User: The target is an SH3b domain-containing protein from Eubacteriales, possibly just one domain of it: MDENKKSLTGVVVNCMNLNVRKDPTQASRSLGIISSDAVVKVCDDESVSGFYKVKTGDGISGYCMSEFIKLC

The starting design is a 73-residue minibinder: MSKEEREEKLEILDSALEDFFPSLEAQEFLEKNGVSEKEVREFFENNLEKYVKPDMSPKEMLGIVEEWVKSRQ

Where do the two meet?

Reply: The site spans strands and loops of the target. In the binder's first helix, E18 and D19 form salt bridges with target R21. The backbones of binder P22 and L24 hydrogen-bond to those of target M16 and N14, while binder S23 rests against target F68. Further along, binder D55 and M56 hold the target loop at T25 and Q26, and binder P58 lies against target M65, E67 and F68. The structures and every effect on binding are computed, reflecting a model's assessment of the interface rather than a measurement.

User: What does S15→V + L24→P do to the starting binder?

Reply: Computed binding goes down sharply. Binder S15 and L24 originally make backbone hydrogen bonds to target R21 and N14, but the variant cannot be placed reliably. Proline lacks a backbone NH and might break the link to target N14, though this step does not separate the two replacements.

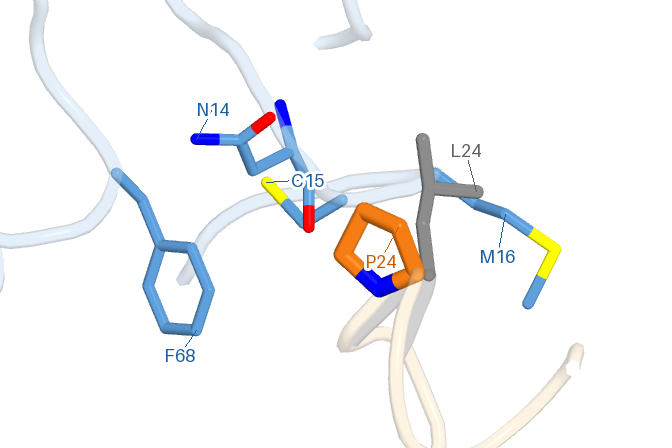
L24→P is overlaid on the earlier pose near target N14, C15, M16 and F68, with the old side chain gray, the new one orange and target residues blue. Each close-up shows one of several predicted models, with close polar atoms joined by dashes; the text counts only contacts that most of the models share.

User: And L24→P + P58→W?

Reply: Predicted affinity falls steeply, again with no dependable structure for the complex. Besides the possible backbone problem at binder position 24, tryptophan may be too large for the spot where the compact P58, in helix 4, meets target M65, E67 and F68.

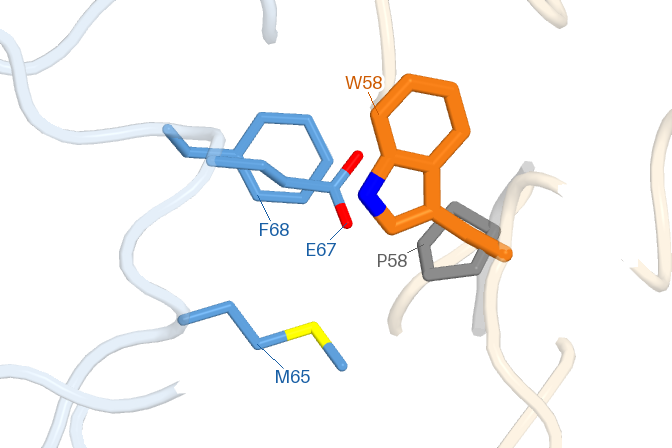
P58→W is overlaid on the earlier pose beside target M65, E67 and F68.

User: What about S15→W + E18→M, both in helix 1?

Reply: Computed binding goes down. The tryptophan lies against target Q26 and A27, but the backbone bond to target R21 is gone. Methionine only grazes target N19 and R21, where glutamate makes a backbone hydrogen bond and a salt bridge. The added bulk apparently does not repay the lost polar contacts.

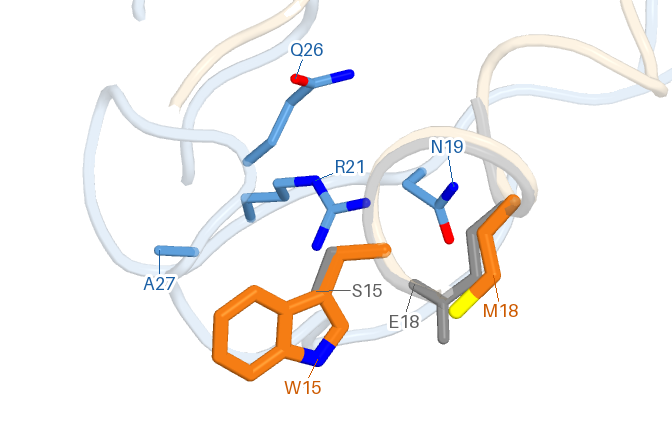
S15→W + E18→M is shown with target N19, R21, Q26 and A27.

User: How does S15→A + Q27→V fare?

Reply: Predicted affinity rises, and this becomes the working design. Alanine keeps serine's backbone bond to target R21 and its contact with target Q26, while valine, in helix 2, largely loses glutamine's contact with target M16. These contacts do not explain the gain. Alanine's preference for helices may help, but either replacement could be responsible.

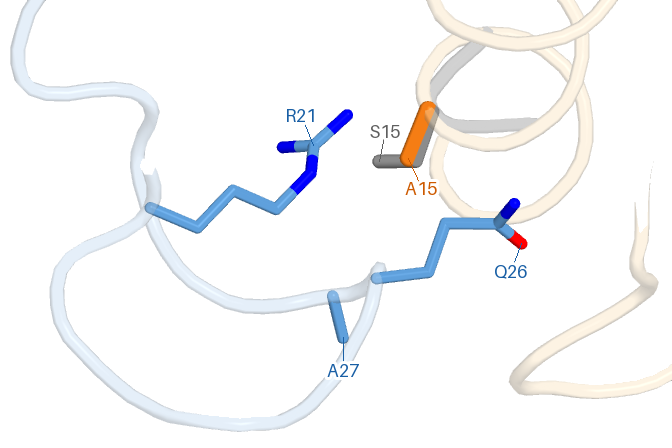
S15→A appears beside target R21, Q26 and A27.

User: What happens with S23→L, in the loop after helix 1?

Reply: Computed binding goes down a long way. Leucine touches target F68 as serine does, and binder S57 gains a hydrogen bond to target E67. However, binder A15 and E18 lose their backbone bonds to target R21 and N19, suggesting that the larger side chain nudges helix 1 out of place.

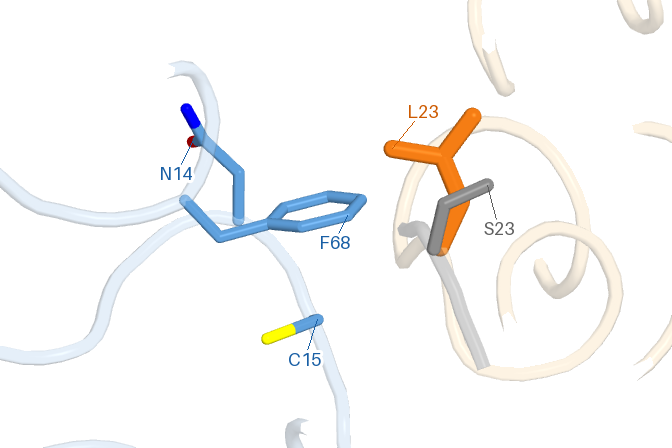
S23→L is shown among target N14, C15 and F68.

User: And A15→F + D19→I?

Reply: There is a large fall in predicted affinity, and the binder's placement becomes uncertain. In the working design, D19 hydrogen-bonds to target N19 and Q26 and pairs with target R21, none of which an isoleucine side chain can do. Phenylalanine might also crowd target Q26, so the cause may be shared.

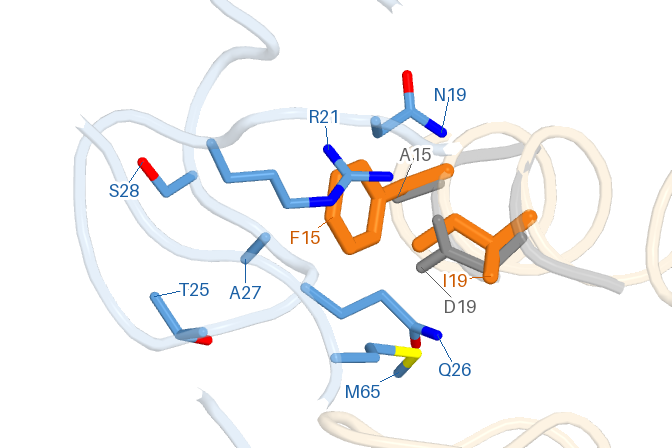
A15→F + D19→I is overlaid on the earlier pose with target N19, R21, T25, Q26, A27, S28 and M65.

User: What does S23→D give?

Reply: Computed binding goes down markedly. Aspartate keeps serine's contact with target F68 but brings a negative charge close to target E67. Repulsion between the two acids is a plausible contributor.

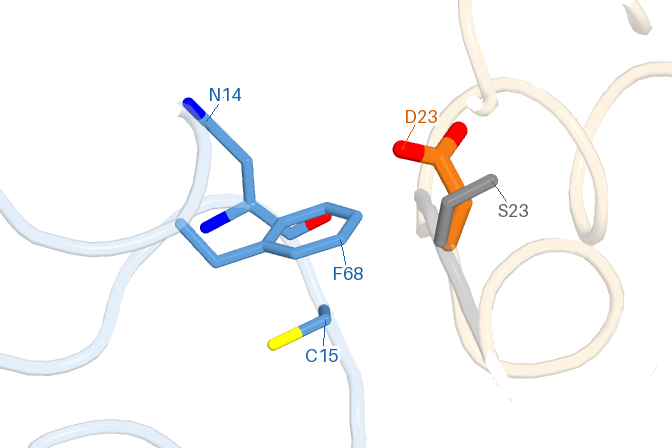
S23→D appears with target N14, C15 and F68.

User: How about L24→M, at the start of helix 2?

Reply: Predicted affinity is about the same, so the working design keeps leucine. Both residues make the backbone bond to target N14 and lie along target N14, C15 and M16. One nonpolar side chain seems to stand in for the other.

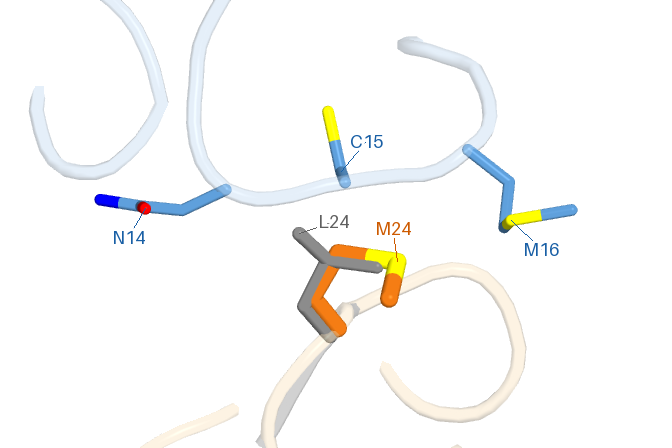
L24→M is shown against target N14, C15 and M16.

User: And L24→I + S57→A?

Reply: Computed binding holds roughly level, and neither replacement is kept. Isoleucine retains the bond to target N14 but loses touch with target M16. Binder loop position 57 only skims target M65 and E67 either way. Binder D55 gains a backbone bond to target Q26, perhaps offsetting those that binder A15 and E18 lose.

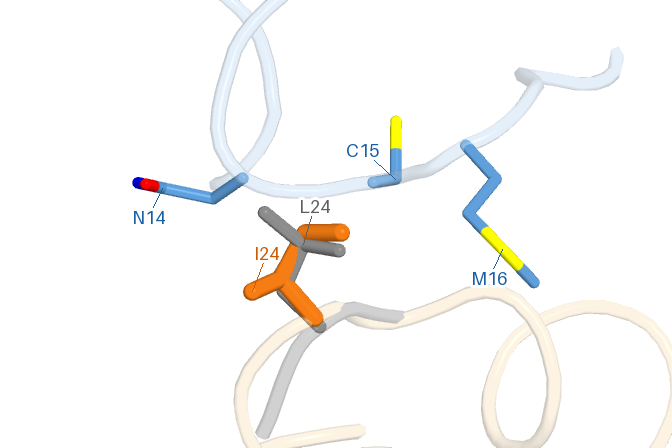
L24→I appears beside target N14, C15 and M16.

User: What comes of P22→S + E25→S?

Reply: Computed binding goes up, and both replacements join the working design. At the end of helix 1, position 22 gives up its backbone bond to target M16 and its contact with target N17. In helix 2, position 25 previously has no steady partner, but as serine it hydrogen-bonds to target N14 through both backbone and side chain.

Binder D55 and K59 also gain backbone bonds to target Q26 and E67, while helix 1 loses hydrogen bonds to target N19 and R21. The grip seems to shift toward the target's loops, though neither serine can be credited alone.

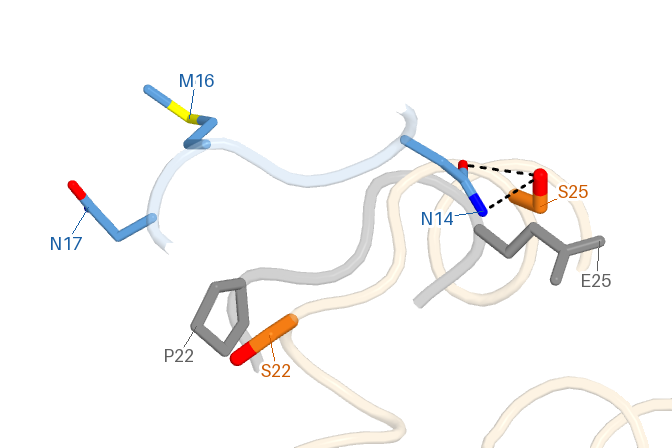
P22→S + E25→S is shown with target N14, M16 and N17.

User: What about P58→W + K59→D in helix 4?

Reply: Predicted affinity falls heavily, and no trustworthy arrangement of the complex emerges. Tryptophan may not fit proline's place against target M65, E67 and F68. Aspartate also puts an acid at a position whose backbone bonds to the acidic target E67, so size and charge could both contribute.

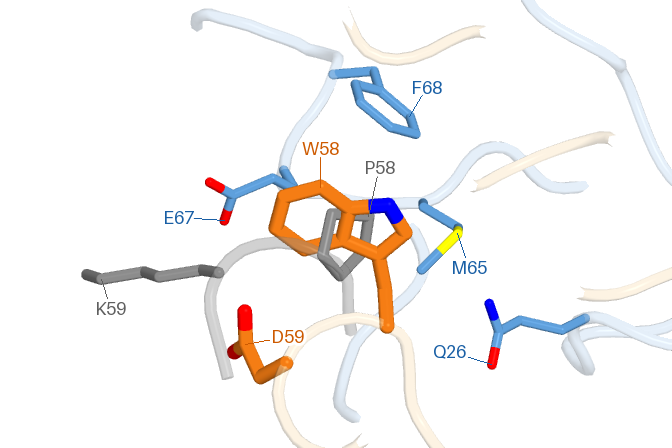
P58→W + K59→D appears with target Q26, M65, E67 and F68.

User: How does A16→L + D19→N turn out?

Reply: Computed binding goes down. Leucine, like alanine, hardly reaches target Q26, and asparagine preserves aspartate's hydrogen bond to that residue and its contact with target M65. Binder A15 now touches target A27, but binder D55 loses its hold on target T25 and its backbone bond to target Q26. These helix 1 replacements may unsettle the neighboring loop contacts.

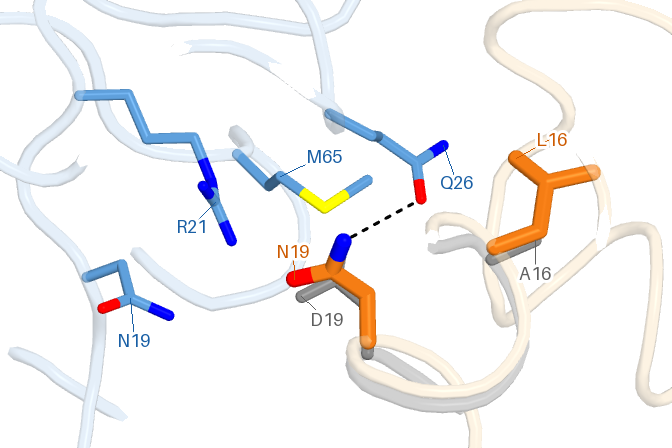
A16→L + D19→N is shown near target N19, R21, Q26 and M65.

User: And S23→N?

Reply: Predicted affinity falls. Asparagine stays against target F68 and even adds hydrogen bonds to target N14 and E67, so the contacts do not account for the loss. Together with leucine and aspartate, it suggests that this spot has little room for anything larger than serine.

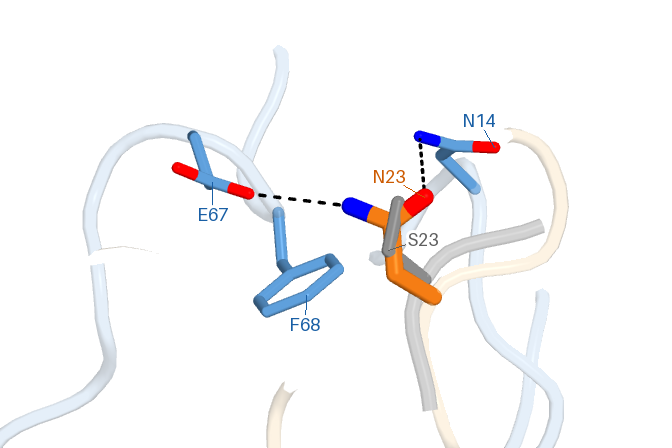
S23→N appears among target N14, E67 and F68.

User: What does A16→Y + L24→M do?

Reply: This step sends computed binding down. Tyrosine makes fuller contact with target Q26 than alanine does, and methionine adds a backbone bond to target N14 and contact with target M16. Yet binder D55 again loses the same links to target T25 and Q26. Since L24→M alone is neutral in an earlier working design, bulk at binder position 16 is the likelier cause.

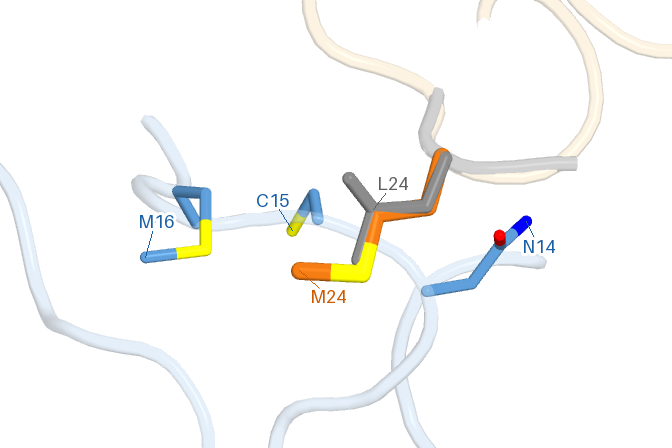
L24→M is shown beside target N14, C15 and M16.

User: How about S57→Q?

Reply: Predicted affinity hardly moves, and serine stays. The longer glutamine settles against target M65, which serine only brushes, and binder S23 gains a hydrogen bond to target N14. The extra contacts bring no evident benefit.

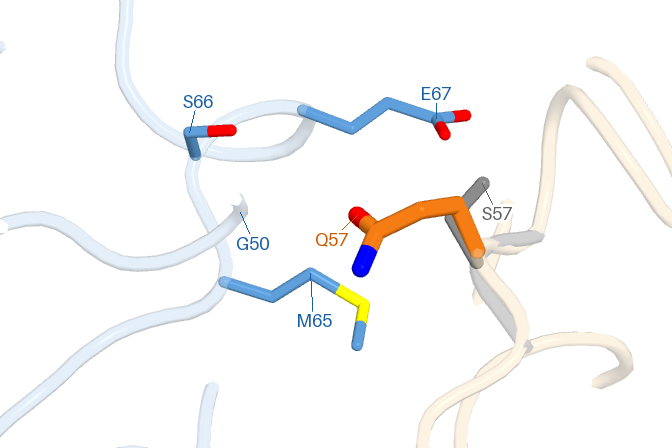
S57→Q appears with target G50, M65, S66 and E67.

User: And L24→S?

Reply: Computed binding is essentially unchanged, so leucine remains. Serine loses contact with target C15 but keeps the backbone bond to target N14. As methionine and isoleucine are also tolerated, this position probably contributes mainly through its backbone.

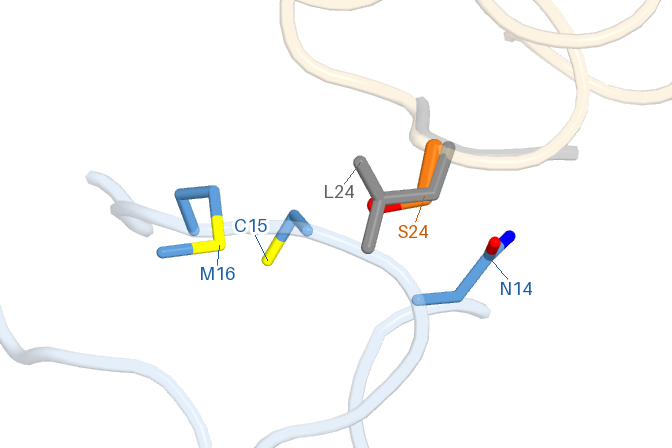
L24→S is shown near target N14, C15 and M16.

User: What happens with M56→I, in the loop before helix 4?

Reply: Predicted affinity rises, and the working design takes on isoleucine. Both residues make the same backbone hydrogen bond to target Q26, so the contacts offer no explanation. The branched, less flexible side chain may steady the binder's loop.

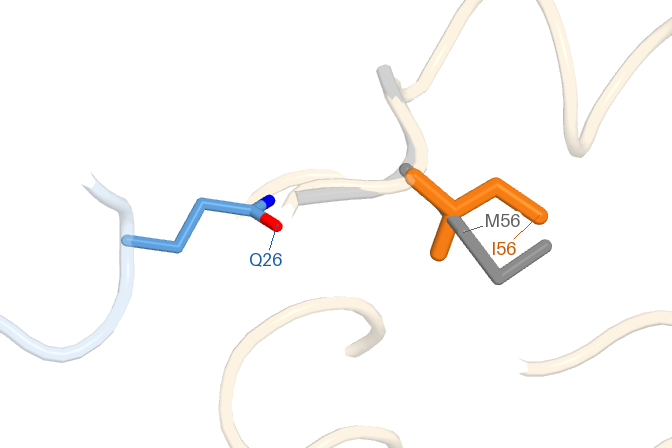
M56→I appears next to target Q26.

User: What about I56→A + P58→W?

Reply: Computed binding goes down drastically, leaving the binder without a credible placement. Alanine removes the isoleucine just gained, and tryptophan again displaces proline from target M65, E67 and F68. Every step containing P58→W fares this way, which casts suspicion on it, although it never appears alone.

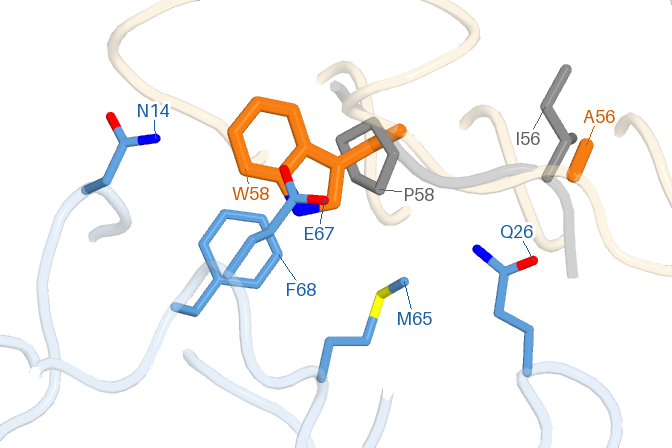
I56→A + P58→W is overlaid on the earlier pose with target N14, Q26, M65, E67 and F68.

User: And S23→A + K59→E?

Reply: Predicted affinity falls a long way. Alanine still touches target F68, and binder L24 gains a backbone bond to target N14. Glutamate keeps lysine's backbone bond to target E67 but sets a like charge beside it. Repulsion is a reasonable inference, though losing serine's hydroxyl may matter too.

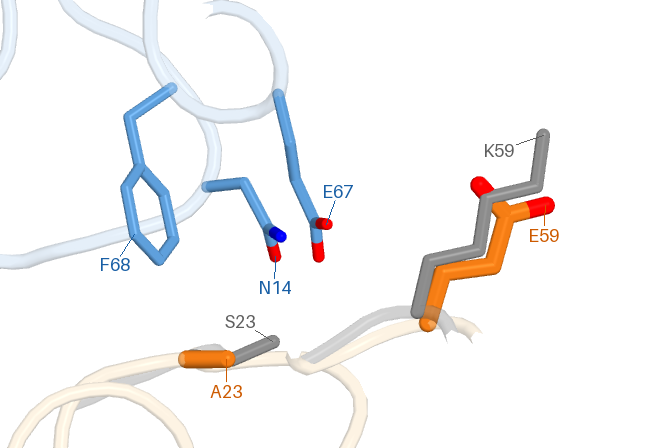
S23→A + K59→E is shown with target N14, E67 and F68.

User: Which design comes out best overall?

Reply: The working design carrying S15→A + P22→S + E25→S + Q27→V + M56→I, whose predicted affinity is far above that of the start.

Its sequence is: MSKEEREEKLEILDAALEDFFSSLSAVEFLEKNGVSEKEVREFFENNLEKYVKPDISPKEMLGIVEEWVKSRQ

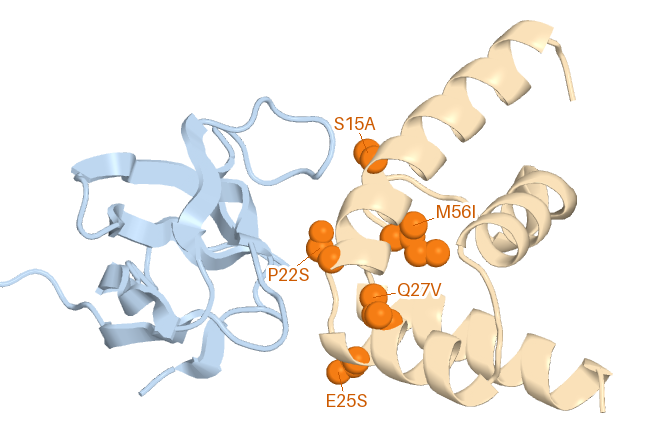
The whole final complex shows the target in pale blue and the binder in pale orange, with side chains that differ from the start as orange spheres.

User: So what does this target want from a binder?

Reply: The predictions favor a largely polar interface with compact side chains at close approaches. In binder helix 1, that means a small A15 against target Q26, an acidic E18 paired with target R21, and D19 hydrogen-bonding to target Q26. They favor a small binder S23 against target F68, followed by L24 and S25 bonding to target N14. Binder position 24 accepts several side chains that preserve its backbone bond.

The target loop at T25 and Q26 is held by binder D55 and the backbone of position 56, where isoleucine is preferred to methionine. Binder position 57 is tolerant, the compact P58 fits against target M65, E67 and F68, and the backbone of binder K59 bonds to target E67.

On the binder, the predictions argue against larger residues at 23 and against acids at 23 or 59, near target E67. With less certainty, because the evidence comes from paired replacements, they also disfavor bulk at 15, 16 and 58, proline at 24, and nonpolar residues in place of the acids at 18 and 19.